# Designing a minibinder for a HEPN domain protein

The target is a HEPN domain-containing protein from the DPANN group.

Target sequence: MNQKINWCQKQKKGLELIEPNDNVSQSYFNDADDSILTMNQIMGKWKIITAYYACYNALYALLIKAGIKCEIHDCTLELMPLFGFTPEQQRFMKKLKQDRVDVQYYLKPMPIFDSAQIKKFVVFCKSLAEQLHEDNLNKLREDISQK

Starting binder sequence: MSAAEKAAEEVAGLEFVLRSVKRYAEDDRQQLVEQGGMSEEEFERIYQENIEELERMIEEALQ

Every structure and every change in binding described here is a prediction, not a measurement.

## 1. What happens when the binder takes on Y24N?

Predicted binding is about the same, so the starting design remains the template. The binder's Y24 lies against target Y53, Y56 and H73 and hydrogen-bonds to N57. Asparagine gives up those contacts for a hydrogen bond to target H73. The new bond may compensate, or the ring may contribute less than its contacts suggest.

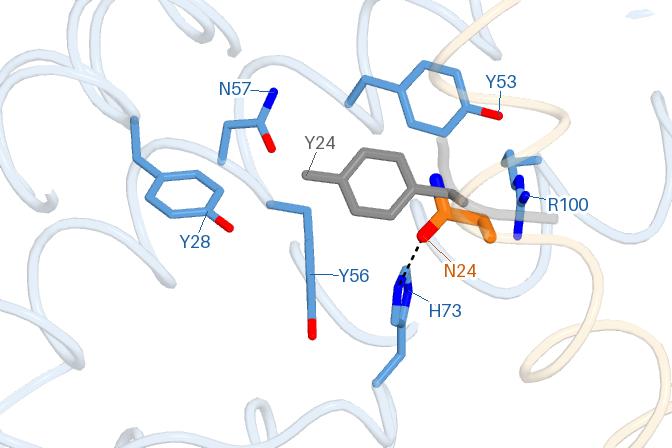
Y24N among target Y53, Y56, N57 and H73, with the old side chain gray, the new one orange and target residues blue. In every panel, a dashed line is a polar contact in that particular model; the text follows the consensus of the predictions, so the two can differ.

## 2. How does L14A+F16M+L32Y fare?

This mutant is predicted to bind more weakly and is set aside. Alanine loses the contact that L14 makes with target I42. Methionine at 16 keeps target S35 but trades D31 and D34 for T38, while tyrosine at 32 keeps target V101 and Y106 but loses Y105. Lost hydrophobic contact may outweigh a new one between binder I46 and target L107, though no single substitution can be blamed.

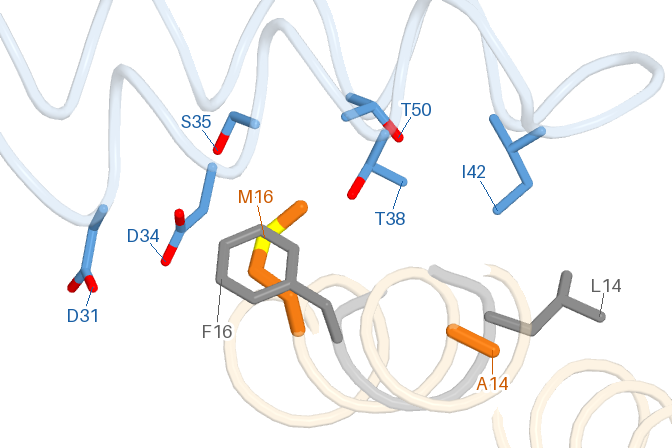
F16M and L14A beside target D31, D34, S35, T38 and I42.

## 3. What does E53M do?

It comes out level in the prediction, leaving the template unchanged. On the binder's second helix, E53 forms a salt bridge with target K45, whereas methionine rests against K45 and W46. Nonpolar contact seems a fair exchange for the charge pair here.

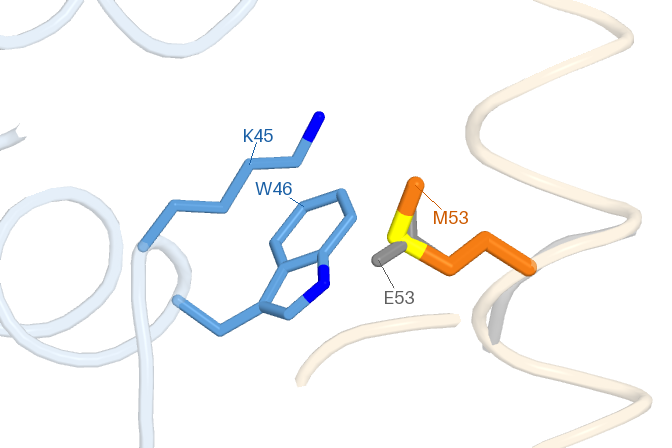
E53M next to target K45 and W46.

## 4. What is the effect of S20T?

The mutant is predicted to bind more tightly and becomes the template. Both serine and threonine meet target Y53 from the binder's first helix, and threonine's extra methyl group plausibly fits the aromatic ring more snugly. Elsewhere, binder F16 gains contact with target T38, and binder Q31 loses its hydrogen bond to target K97.

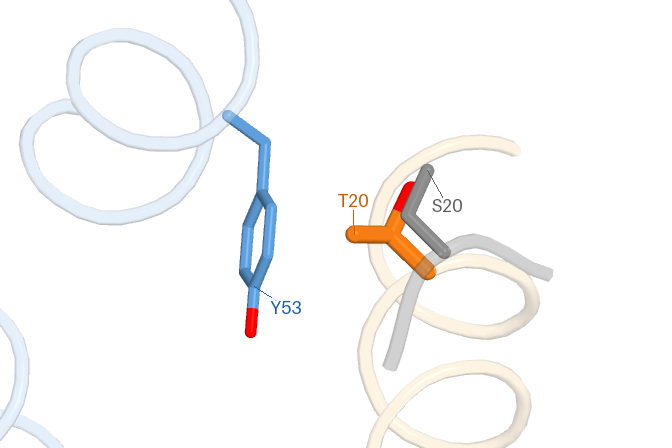
S20T beside target Y53.

## 5. Where does F16L+V17T+Q31E land?

It comes out ahead in the prediction, and all three substitutions join S20T in the template. Leucine at 16 touches target D31 and D34, where phenylalanine touches D34, S35 and T38. Threonine at 17 keeps target W46 and adds T50. Binder Q31 only grazes the target, but glutamate forms a salt bridge with K97, despite the like charge of target D74 nearby.

Binder V21 also gains contact with target Y53, binder R23 hydrogen-bonds to target N57, and binder E26 pairs with target K13. Better charge pairing and a closer fit may both help, but the credit cannot be divided among the substitutions.

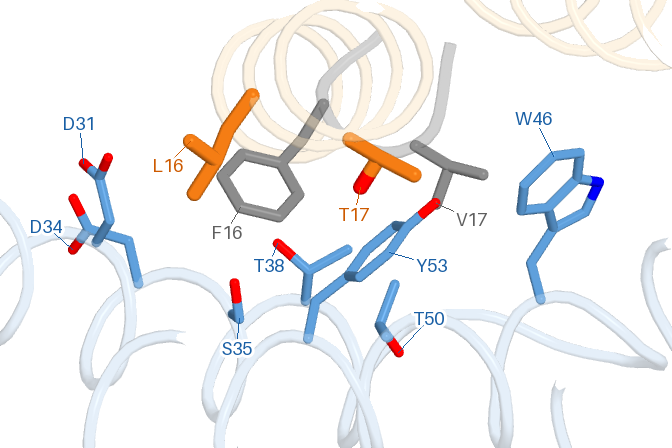
F16L and V17T with target D31, D34, W46 and T50.

## 6. What follows from E9D+I46L+L54K?

The combination is predicted to destabilize the complex severely and is dropped. Aspartate at 9 loses a faint contact with target Q41, leucine at 46 adds target L107 to Y105, and lysine at 54 still lies against target W46. Binder T17 loses target T50, and binder E26 loses its salt bridge. A likely cost is placing a charge where L54 offers a hydrophobic surface, although this mutant does not isolate that effect.

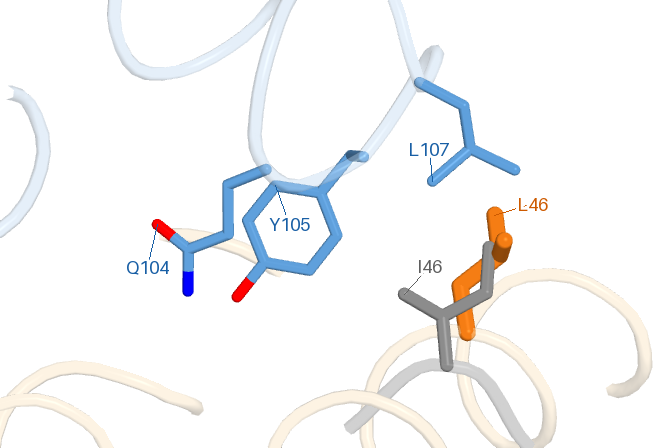
I46L near target Q104, Y105 and L107.

## 7. How does the complex respond to T20W?

The mutant is predicted to bind more weakly, so T20 stays. Tryptophan reaches beyond target Y53 to Y28, D31 and N57. However, binder R23 loses its bonds to target D31 and N57, and binder L16 also loses D31. The bulky ring appears to make its contacts at its neighbors' expense.

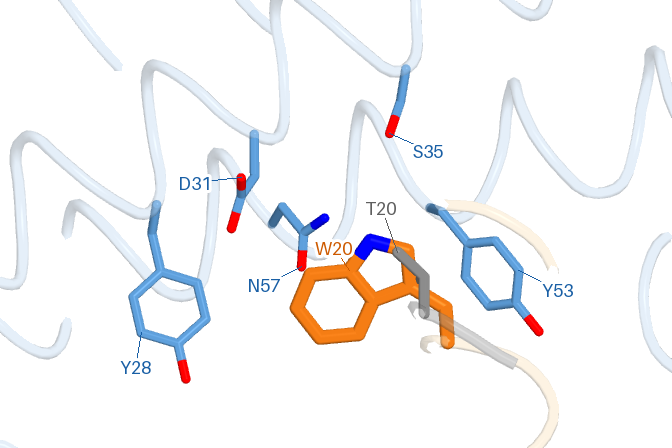
T20W among target Y28, D31, Y53 and N57.

## 8. What comes of L54Y?

This mutant comes out far behind in the prediction, and the template keeps L54. Tyrosine still touches target W46, but binder T17 and V21 both lose hold of that ring. T17 exchanges its close fit against target T50 for a hydrogen bond, and the backbone of binder G13 bonds to target T38. The larger side chain probably disrupts the way both binder helices gather around W46, a loss the new polar contacts do not seem to repay.

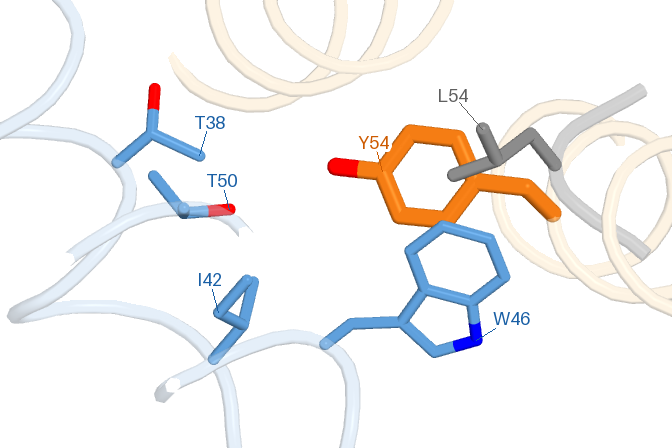
L54Y with target T38, I42, W46 and T50.

## 9. How does R23N compare with the template?

The two are about even in the prediction, and R23 is retained. Arginine lies along target Y28, pairs with D31 and hydrogen-bonds to N57, while asparagine has no lasting target contact. The salt bridge from binder E26 to target K13 disappears too. The contacts do not explain why these losses cost so little.

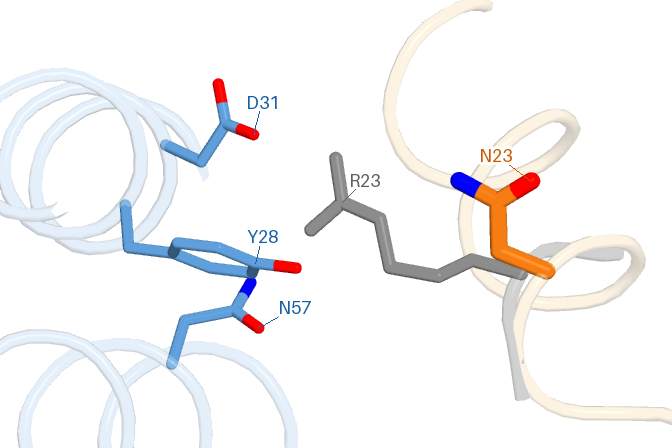
R23N facing target Y28, D31 and N57.

## 10. What does L16Y+D27E+E53S bring?

Predicted binding hardly moves, and the template stands. Tyrosine at 16 spreads over target D34, S35 and T38, with new hydrogen bonds to S35 and the D31 backbone. Glutamate at 27 meets target E71 and H73 as aspartate does, while serine at 53 lets go of target K45 and W46. Binder L14 gains a contact, but V21, R23 and Y24 lose some of theirs, so gains and losses may cancel.

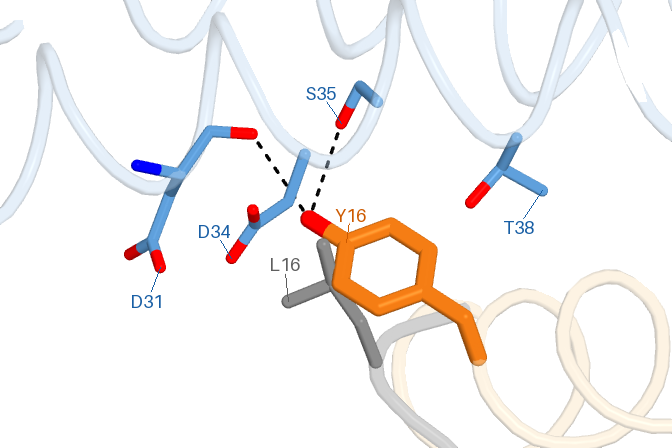
L16Y alongside target D31, D34, S35 and T38.

## 11. What happens with Y24M+D27E+I46L?

The complex is predicted to be about as stable as before, and the mutant is not adopted. Methionine at 24 preserves tyrosine's contacts with target Y53, Y56 and H73, without the bond to N57. Glutamate at 27 hydrogen-bonds to target Y56 in place of H73, and leucine at 46 adds target L107. Together with Y24N, this suggests that position 24 does not need an aromatic ring.

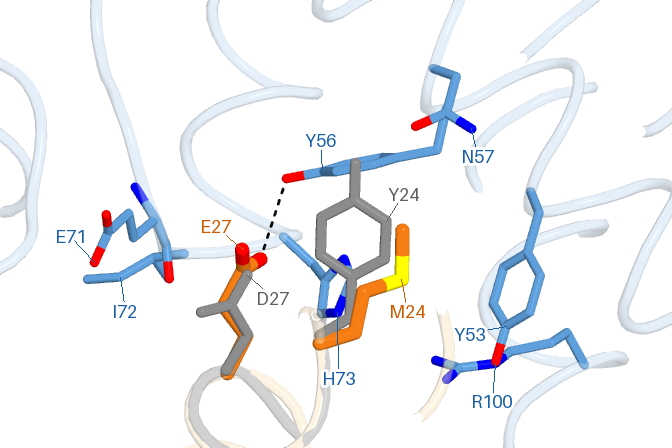
Y24M and D27E near target Y53, Y56, N57, E71 and H73.

## 12. How does L16Y+V21Y+E31W turn out?

It is predicted to bind more weakly and is left behind. Tyrosine at 16 adds hydrogen bonds to target S35, N57 and the D31 backbone. Tyrosine at 21 keeps target W46 but leaves Y53 for Q104 and Y105. Tryptophan at 31 bonds to target D74 and touches Q98 and V101, giving up the K97 salt bridge. Since L16Y also appears in a neutral mutant, suspicion falls on bulk at 21 or the lost charge at 31.

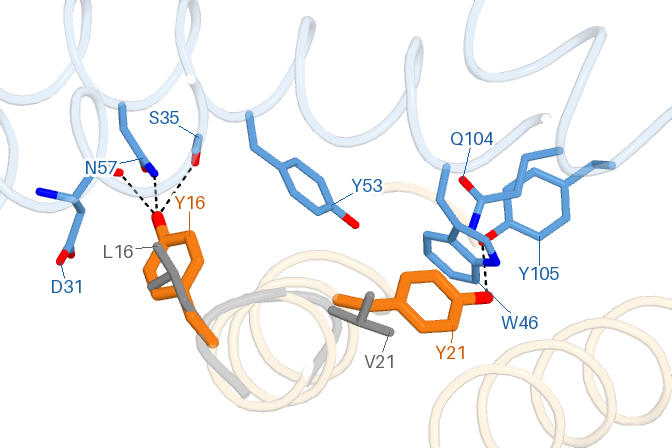
L16Y and V21Y with target D31, S35, W46, Q104 and Y105.

## 13. What difference does D28Y make?

The substitution is predicted to destabilize the complex greatly, so the aspartate stays. Binder D28 forms a salt bridge with target R100 and both touches and hydrogen-bonds to Y105. Tyrosine bonds to target Y52, H73 and R100 and lies against V101 and Y105, but the charge pair and the bond to Y105 are gone. Binder N50 also loses its bond to the backbone of target Q104. A well-placed carboxylate seems to matter more here than broad contact.

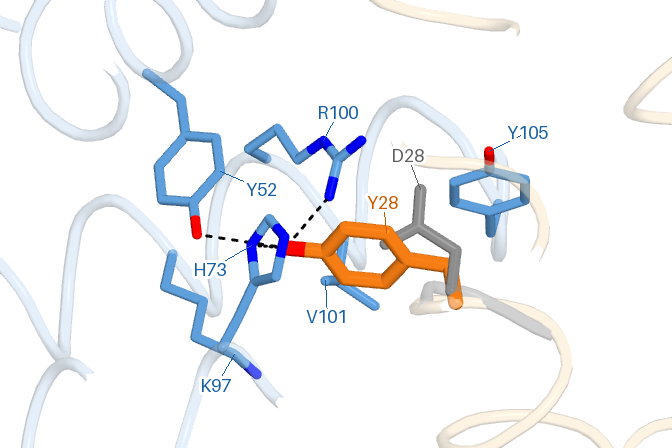
D28Y among target Y52, H73, R100, V101 and Y105.

## 14. Where does V21E+Y24M+L54M leave the binder?

The prediction is roughly a tie, and the template is kept. Glutamate at 21 replaces nonpolar contact with target W46 and Y53 by hydrogen bonds to Y53 and Q104. Methionine at 24 loses the bond to target N57 but adds contact with Y52. At 54, methionine stays against target W46, plausibly because it is flexible, hydrophobic and close to leucine in size.

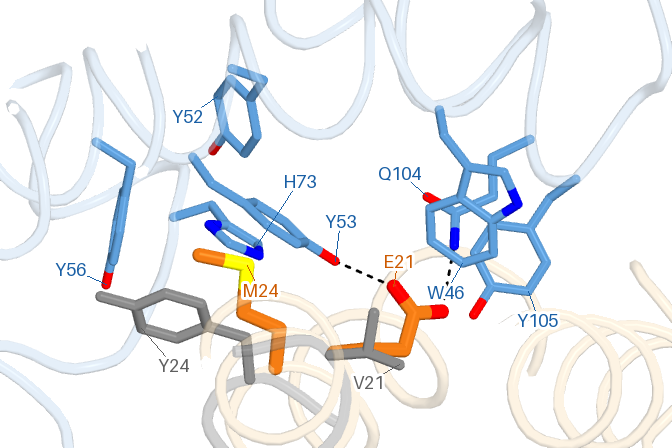
Y24M and V21E beside target W46, Y52, Y53, Y56, H73 and Q104.

## 15. What is the result of E9Q+D28E+E53K?

This mutant is predicted to bind far more weakly and is discarded. Glutamine at 9 makes fuller contact with target Q41. Glutamate at 28 keeps the bonds to target R100 and Y105 and adds one to Y53. Lysine at 53 still touches target W46 but cannot pair with K45, and binder V21 loses W46.

Because E53M shows that the K45 salt bridge can be spared, its loss alone is an unlikely cause. A positive charge near K45, or the longer reach at 28, may be responsible, but the contacts do not settle it.

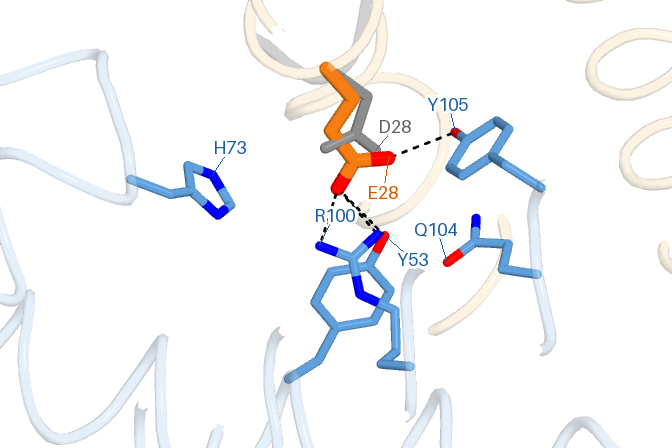
D28E with target Y53, R100 and Y105.

## 16. What does E31K+E53M+L54G do?

It comes out behind in the prediction, and the template holds. Lysine at 31 pairs with target D74 but now sits near the like charge of K97. Methionine at 53 rests against target K45 and W46, while glycine at 54 scarcely reaches W46, though binder L18 now meets that ring. As E53M alone is neutral on the starting design, the likelier costs are the charge reversal and the glycine, which removes hydrophobic surface and tends to loosen helices.

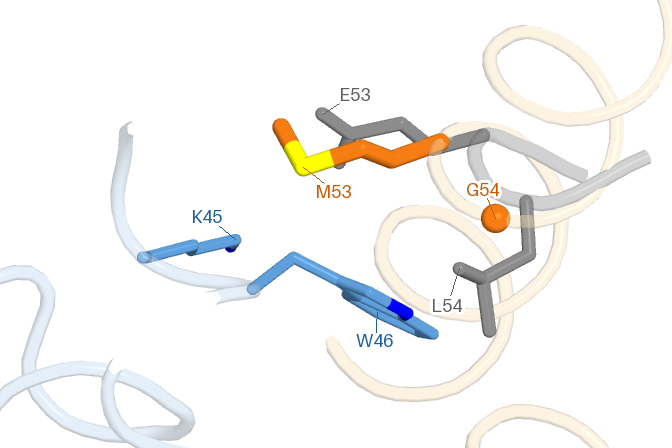
E53M and L54G opposite target K45 and W46.

## 17. How does E31T+E53L+L54I fare?

These substitutions are predicted to destabilize the complex and are not carried forward. Threonine at 31 loses the salt bridge to target K97, and leucine at 53 loses the one to target K45, although L53 and I54 both remain against target W46. Binder R23 and E26 lose their salt bridges as well. The combined loss of charge pairs may explain the result, as may the different branching of isoleucine.

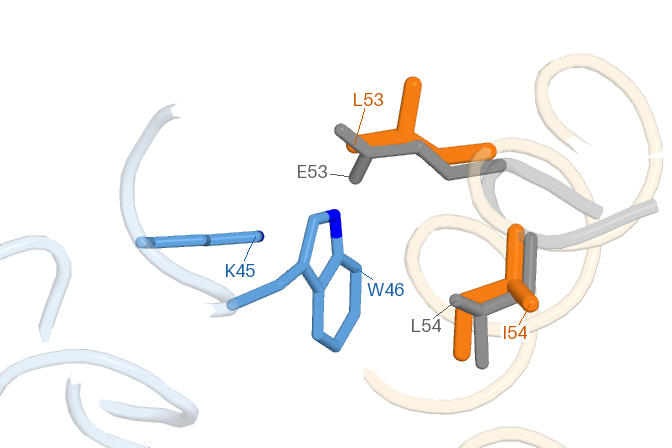
E53L and L54I beside target K45 and W46.

## What the target wants from a binder

The best design is the mutant from step 5, carrying F16L+V17T+S20T+Q31E. It is predicted to bind more tightly than the starting design, and its interface is modelled with confidence.

Final binder sequence: MSAAEKAAEEVAGLELTLRTVKRYAEDDRQELVEQGGMSEEEFERIYQENIEELERMIEEALQ

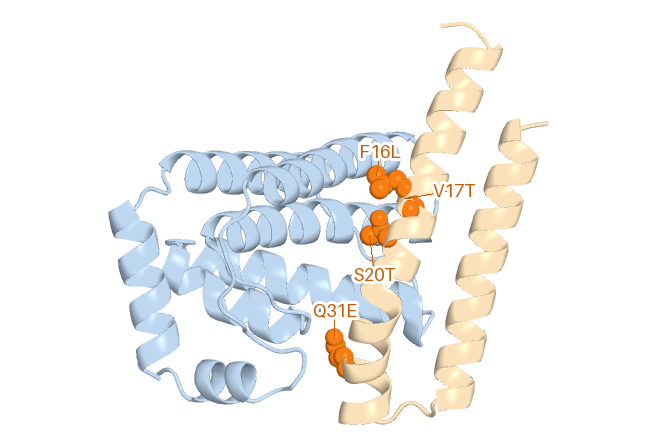
The final complex, with the target pale blue, the binder pale orange and the side chains of F16L+V17T+S20T+Q31E as orange spheres.

The predictions point most strongly to binder positions 28 and 54. At 28 they favor aspartate, bonded to target R100 and Y105, with binder L32, M38, F43 and I46 also gathered around Y105. At 54 they favor leucine, or perhaps methionine, which shares target W46 with binder T17, V21, N50 and M57. Tyrosine is very costly at either position.

Along the first helix, they favor a small threonine at 20 against target Y53 and, as a group, L16, T17 and a glutamate at 31 that pairs with target K97. Every mutant that replaces this glutamate falls behind, though always with other substitutions present. Binder positions 23, 24, 27 and 53 are more forgiving, despite their contacts.

The predictions argue against tryptophan at 20 and, less certainly, against lysine at 53 or 54 and glycine at 54. Overall, they favor compact side chains and matched charges over large rings that disturb their neighbors' contacts.